A tryptophan sits on a helix of the target, a DUF6036 family nucleotidyltransferase from Aurantimicrobium minutum. Charged side chains lie around it, and a neighboring stretch of chain adds a proline and leucines. A 72-residue minibinder met this site with one helix and one strand.

Target sequence: MARPATLDYAALIELFTAIGESLETKHATATVYVFGGAAMLMHGLRQGMTEDIDVYSLRSDSLRETVTELTAEYDLAPEWVSSTGSGFVPGPGTDELIQEKVFGGLTVQIASPRNLLAHKLTALRPKDLDDLHVLMKINEISHSSQALAIVTELYDVETGVPHIELGDIERWVAGWLARHS

Starting binder: MDIDDVKIYKDDNDLNLIIQVGDEKLKVEVSKSDTEEQLIEFFKIRFGFVFSDEEDQKELLKIILKAWKKFQ

All structures and outcomes here were computed, and none was checked by experiment. A script chose the edits, making each variant from the template, the best design up to that point. Residues numbered above 100, including that tryptophan, Trp172, belong to the target, and all lower numbers to the binder.

The first variant had aspartate in place of Glu41, glutamate in place of Arg46 and tyrosine in place of Phe49, all on the binding helix. Glu41 had touched Leu129 and paired with Arg179, Arg46 had paired with Asp168 while lying against Arg171 and Trp172, and Phe49 had covered Gly175 and Ala178. In the model, binding appeared far worse. No reliable pose emerged, though an acid facing Asp168 was a plausible liability.

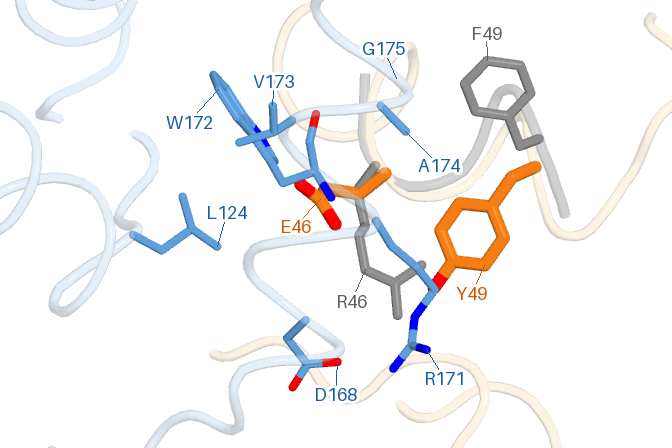
Tyr49 and Glu46 near Asp168, Arg171, Trp172 and Gly175, with old side chains gray, new ones orange and target residues blue. Dashes in these pictures mark polar contacts in a single prediction; the description keeps to bonds found in a majority of the models.

Next came methionine in place of Phe42, tryptophan in place of Lys44 and aspartate in place of Arg46. Phe42 had nestled among Leu124, Arg125, Pro126 and Trp172, and Lys44 had touched Arg179. Predicted binding greatly favored the template. The variant could not be placed with confidence, perhaps because of the lost ring or, again, an acid near Asp168.

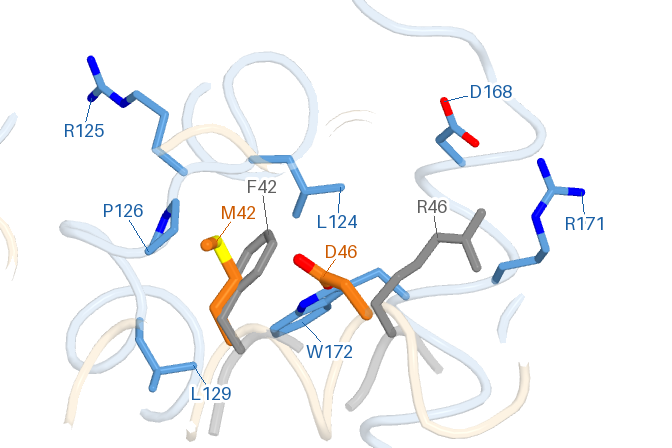
Met42 and Asp46 near Leu124, Pro126, Asp168 and Trp172.

The third variant put isoleucine in place of Lys27, which had no steady contact, valine in place of Leu39, which lay on Pro126, and tyrosine in place of Arg46, the partner of Asp168. The modelled association was essentially unaltered. Val39 only grazed Pro126, while Tyr46 reached Leu124, kept Arg171 and Trp172, and hydrogen-bonded to the backbone of Asp168. The salt bridge there seemed replaceable.

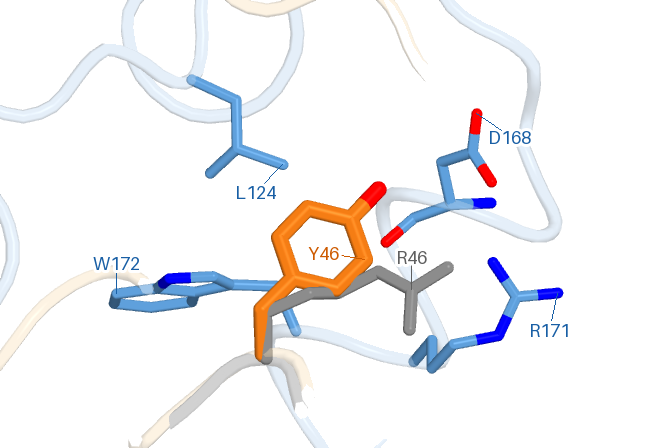
Tyr46 with Leu124, Asp168, Arg171 and Trp172.

Glutamate in place of Ser31 changed a strand residue that had no lasting contact. This variant was expected to keep the template's affinity. Glu31 formed a salt bridge with Lys127, but such pairs often barely repay the cost of shedding water.

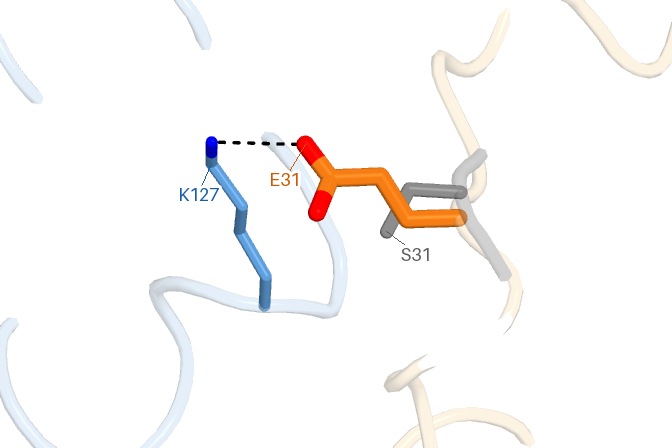
Glu31 with Lys127.

Arginine in place of Gln38, which had brushed Pro126, Lys127 and Leu129, came with methionine in place of Arg46, which had lain between Asp168 and Arg171. In the model, the binder appeared better at binding, and this became the template. Arg38 packed against all three of its neighbors, and Met46 against Leu124, Arg171 and Trp172. Glu41 traded Arg179 for a hydrogen bond to His133, and Phe42 reached Leu129. Fuller packing or removal of a positive charge beside Arg171 could have helped.

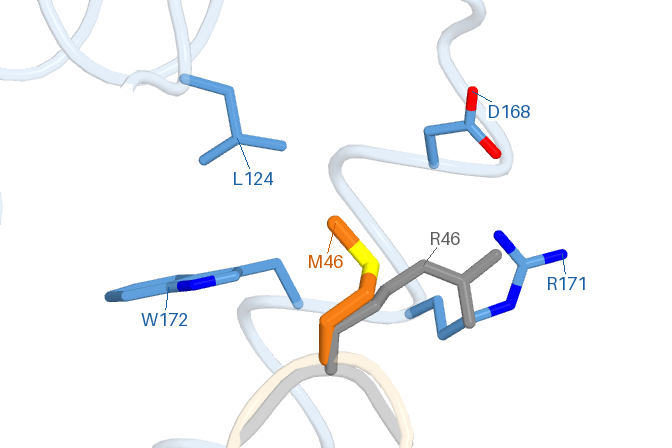
Met46 with Leu124, Asp168, Arg171 and Trp172.

Phenylalanine in place of Leu26, a strand residue on Asp168, was combined with tyrosine in place of Phe49, which now touched Arg171, Ala174 and Gly175. The computed comparison was a tie. Phe26 lay on Arg171 while Tyr49 let go of it, suggesting an even exchange.

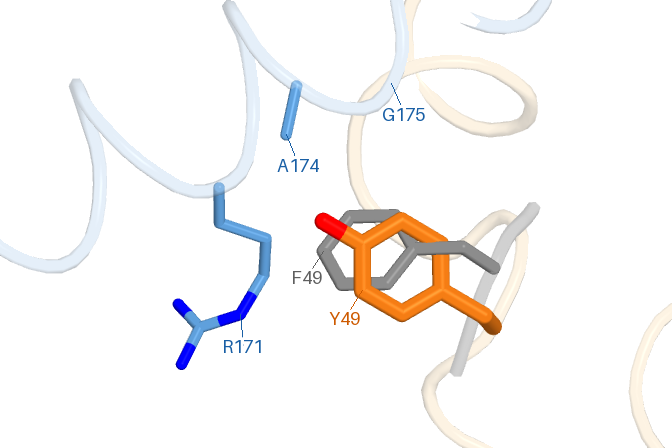
Tyr49 with Arg171, Ala174 and Gly175.

Another variant paired phenylalanine in place of Leu26, the neighbor of Asp168, with aspartate in place of Gly48, which had no steady contact. The predicted association hardly changed. Phe26 again found Arg171, and Asp48 touched Gly175 and paired with Arg179. These gains may have been offset as Ile45 left Arg179 and Met46 left Arg171.

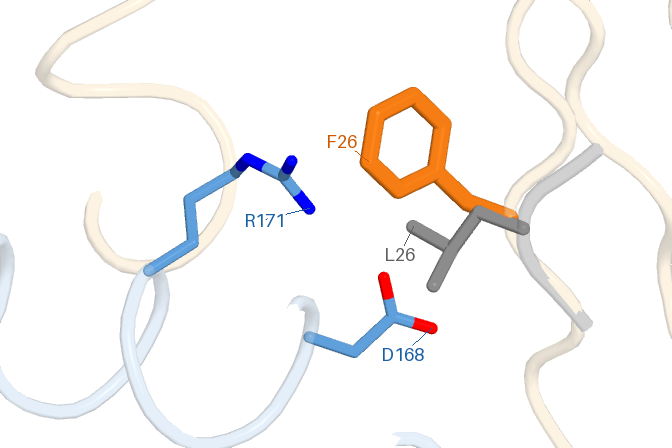
Phe26 with Asp168 and Arg171.

Lysine in place of Met46, which had packed against Leu124, Arg171 and Trp172, came with tyrosine in place of Phe49, beside Ala174 and Gly175. The variant was predicted to lose much affinity. Lys46 retained only Trp172, and Tyr49 touched Arg171 and Ala174. Lysine probably brought a charge near Arg171 without the compensating bridge to Asp168 that arginine had made.

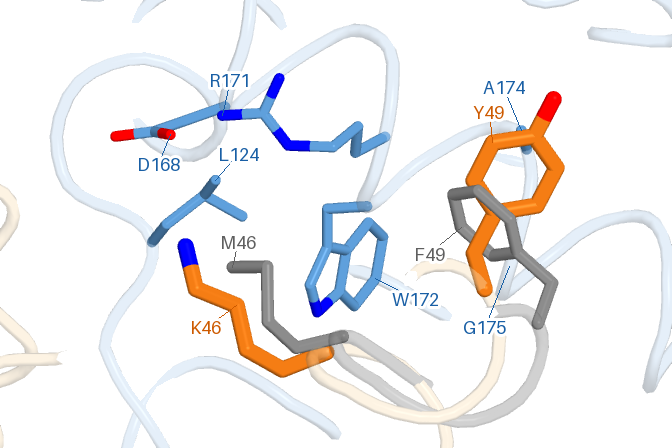
Lys46 and Tyr49 near Leu124, Arg171, Trp172 and Ala174.

Tyrosine in place of Phe49, the ring on Arg171, Ala174 and Gly175, was then tried alone. Modelled binding appeared no better or worse, although Tyr49 kept only Ala174. This pointed to Lys46 as the main cause of the preceding loss.

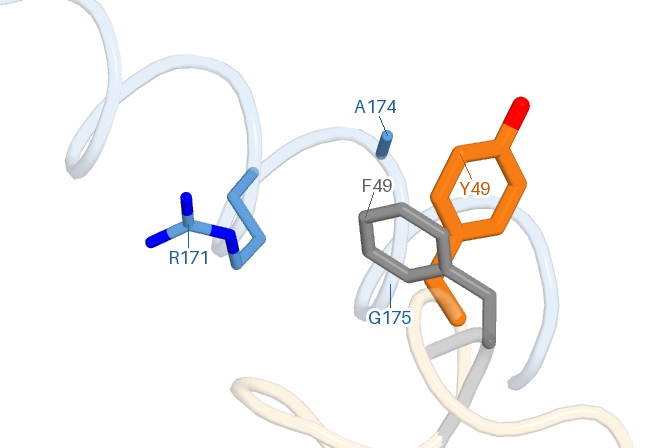
Tyr49 near Arg171, Ala174 and Gly175.

Alanine in place of Glu41, which had touched Leu129 and His133, accompanied tyrosine in place of Phe42, the ring between Pro126 and Trp172. The predicted advantage went to the template by a wide margin. No dependable pose was found. A hydroxyl may have fitted poorly in that largely nonpolar hollow, but the loss of Glu41 could also have mattered.

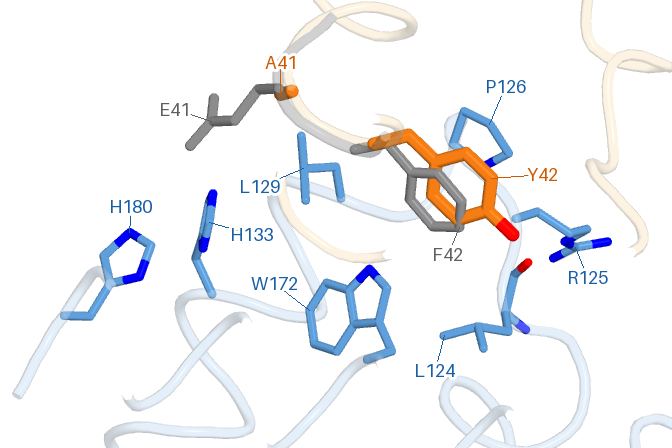
Ala41 and Tyr42 near Pro126, Leu129, His133 and Trp172.

The next variant had lysine in place of Leu26, leucine in place of Ile45 and aspartate in place of Val50. Leu26 had touched Asp168, Ile45 had spanned Trp172, Gly175, Trp176 and Arg179, and Val50 had grazed Arg171. The computed association weakened sharply. Lys26 paired with Asp168 but sat near the like charge of Arg171, Leu45 lost Gly175, and Asp50 held nothing. Met46 also left Arg171 and Trp172, so disturbed central packing seemed a likely cost.

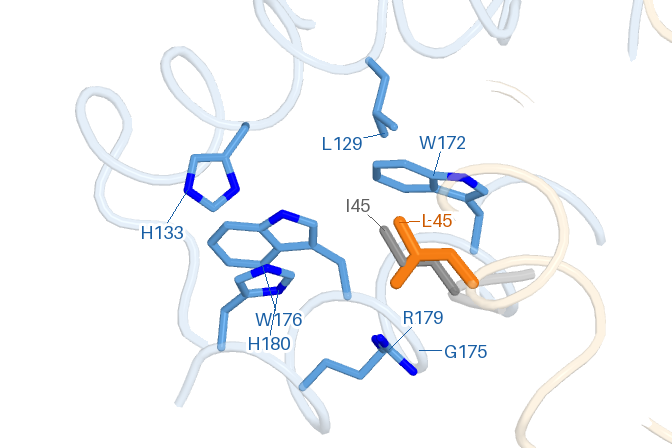
Leu45 near Trp172, Gly175, Trp176 and Arg179.

Aspartate in place of Gly48, a residue with no regular partner, was tested by itself. Affinity was expected to stay level. Asp48 touched Gly175 and bridged to Arg179, another charge pair that apparently added little.

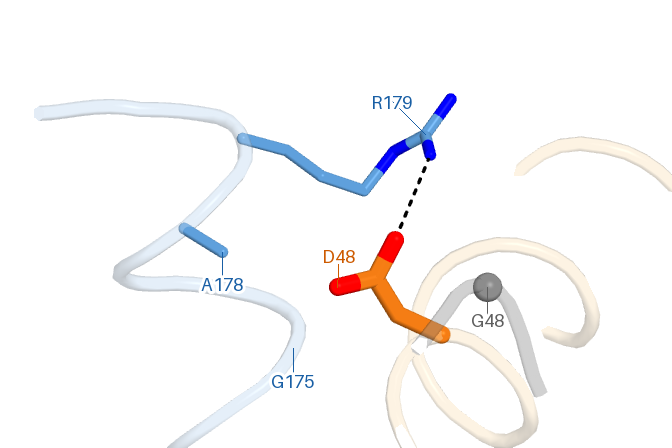
Asp48 with Gly175, Ala178 and Arg179.

Leucine in place of Glu41 and histidine in place of Phe42 changed the residues lying against His133 and Trp172, respectively. In the model, this binder appeared far worse, and its pose was uncertain. Histidine's smaller, polar ring may have suited the hollow poorly, though position 41 had again changed too.

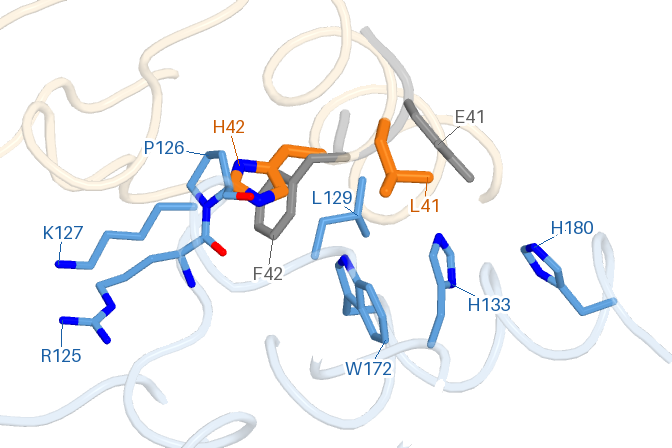
Leu41 and His42 near Pro126, Leu129, His133 and Trp172.

Histidine in place of Glu29, which lay on Arg125, was combined with isoleucine in place of Leu39, on Pro126, and tyrosine in place of Phe49, on Arg171, Ala174 and Gly175. Predicted binding favored the variant, which became the template. All three kept their partners, but strand contacts shifted: Lys27 paired with Glu165, Val30 replaced Val28 on Pro126, and Leu26 drew back from Asp168. A better-seated strand might explain the gain, which could not be assigned to one edit.

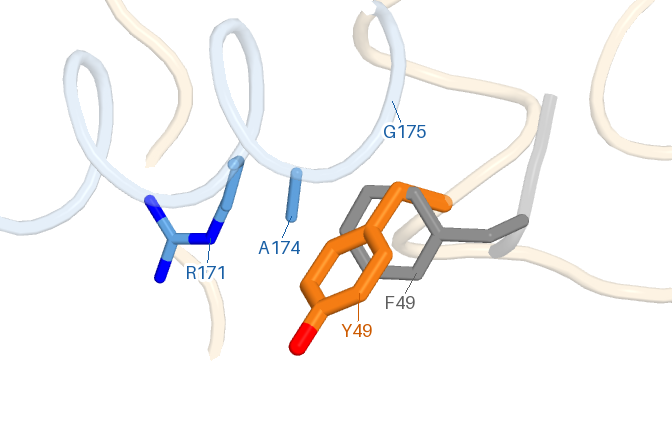
Tyr49 with Arg171, Ala174 and Gly175.

Then came glycine in place of Phe42, methionine in place of Phe43 and leucine in place of Val50. Phe42 had filled the hollow beside Trp172, Phe43 had touched Pro126, and Val50 had touched Arg171. The modelled association was greatly weakened, with no trustworthy pose. Glycine presumably emptied the hollow and loosened the helix, although the other edits may have contributed.

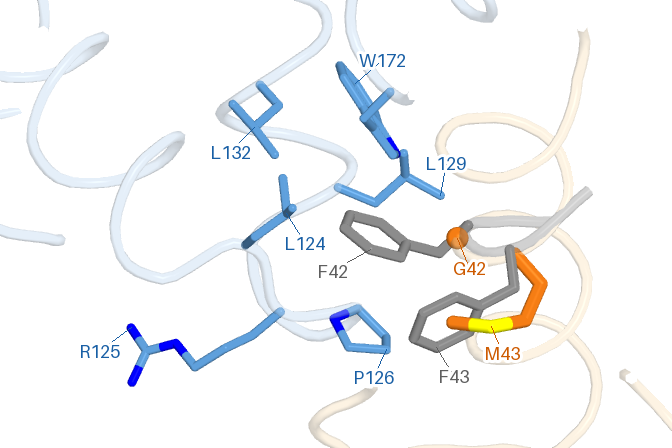
Gly42 and Met43 near Leu124, Pro126, Leu129 and Trp172.

Histidine in place of Arg38, by now paired with Asp130, joined tyrosine in place of Met46, beside Leu124 and Trp172, and glutamate in place of Tyr49, on Arg171, Ala174 and Gly175. The variant was predicted to lose affinity. His38 reduced the salt bridge to a hydrogen bond, Tyr46 hydrogen-bonded to Asp168 but missed Leu124, and Glu49 lost Arg171. Tyrosine had been tolerated at 46 earlier, so the blame could have lain with either other edit or the combination.

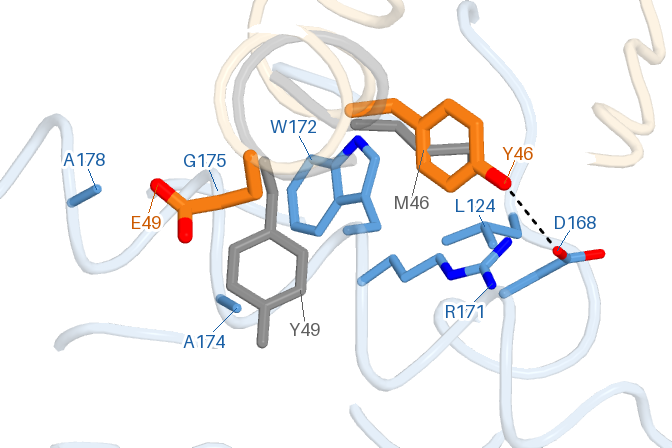
Tyr46 and Glu49 near Asp168, Arg171, Trp172 and Gly175.

Aspartate in place of Gly48, still without a steady contact, returned on the current template. In the model, binding appeared better, and the edit was kept. Asp48 bridged to Arg179, while Glu24 and Tyr49 lost Arg171. The same bridge had brought no gain before, and the contacts did not explain the difference.

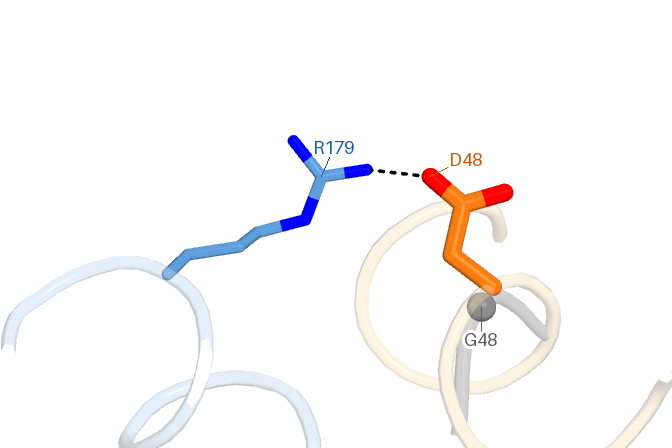
Asp48 with Arg179.

Phenylalanine in place of Leu26, now just skimming Asp168, came with tyrosine in place of Phe43, on Pro126, and isoleucine in place of Glu59, on the second helix with no steady contact. The computed advantage went to the variant, and all three were kept. Tyr43 stayed on Pro126, and Ile59 made no lasting contact. Phe26 lay on Arg171, which also gained a salt bridge from Glu24 and a backbone hydrogen bond with Lys25. Enclosing this arginine may have helped, though Phe26 had brought no gain in earlier combinations.

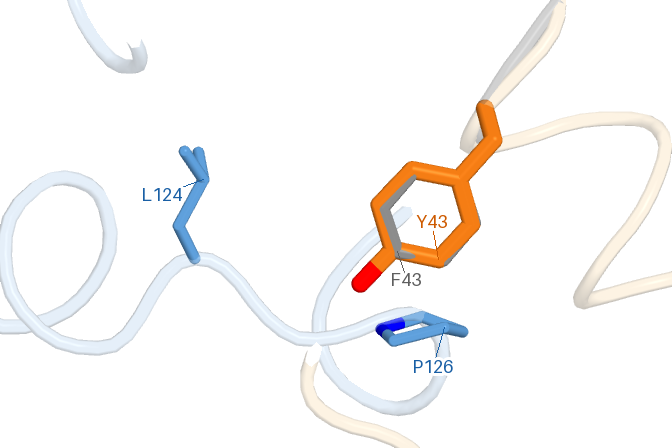
Tyr43 with Leu124 and Pro126.

That variant was the best overall, with a confidently modelled interface and far better predicted binding than the start.

Final binder: MDIDDVKIYKDDNDLNLIIQVGDEKFKVHVSKSDTEERIIEFYKIMFDYVFSDEEDQKILLKIILKAWKKFQ

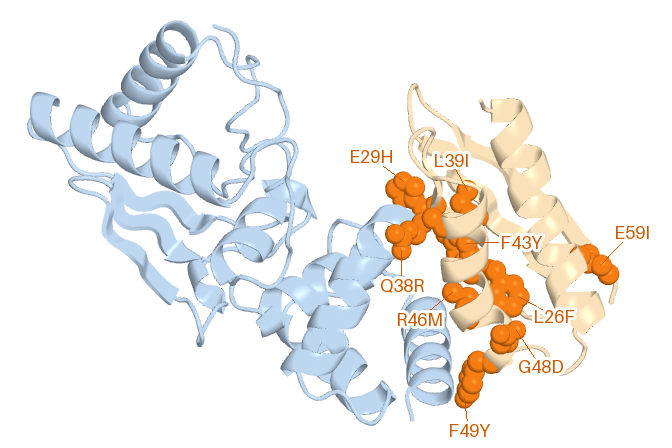
The final complex, target pale blue and binder pale orange, with side chains that differ from the start as orange spheres.

The predictions favored a nonpolar center on the binder's helix: phenylalanine at 42 among Leu124, Pro126, Leu129 and Trp172, isoleucine at 45 against Trp172 and Trp176, and uncharged methionine at 46 beside Arg171 and Trp172. Around it they favored arginine at 38 toward Asp130, isoleucine at 39 and an aromatic at 43 on Pro126, and an aromatic at 49 over Ala174 and Gly175. On the strand, the best design laid His29 on Arg125 and Phe26 on Arg171. Most of these preferences rested on combined edits.

Added salt bridges were less dependable, and aspartate at 48 improved predicted binding on only one template. The predictions argued against lysine or an acid at 46, and against replacing Phe42 or Glu41. Every variant that changed either of those two lost its pose, although neither was ever changed alone.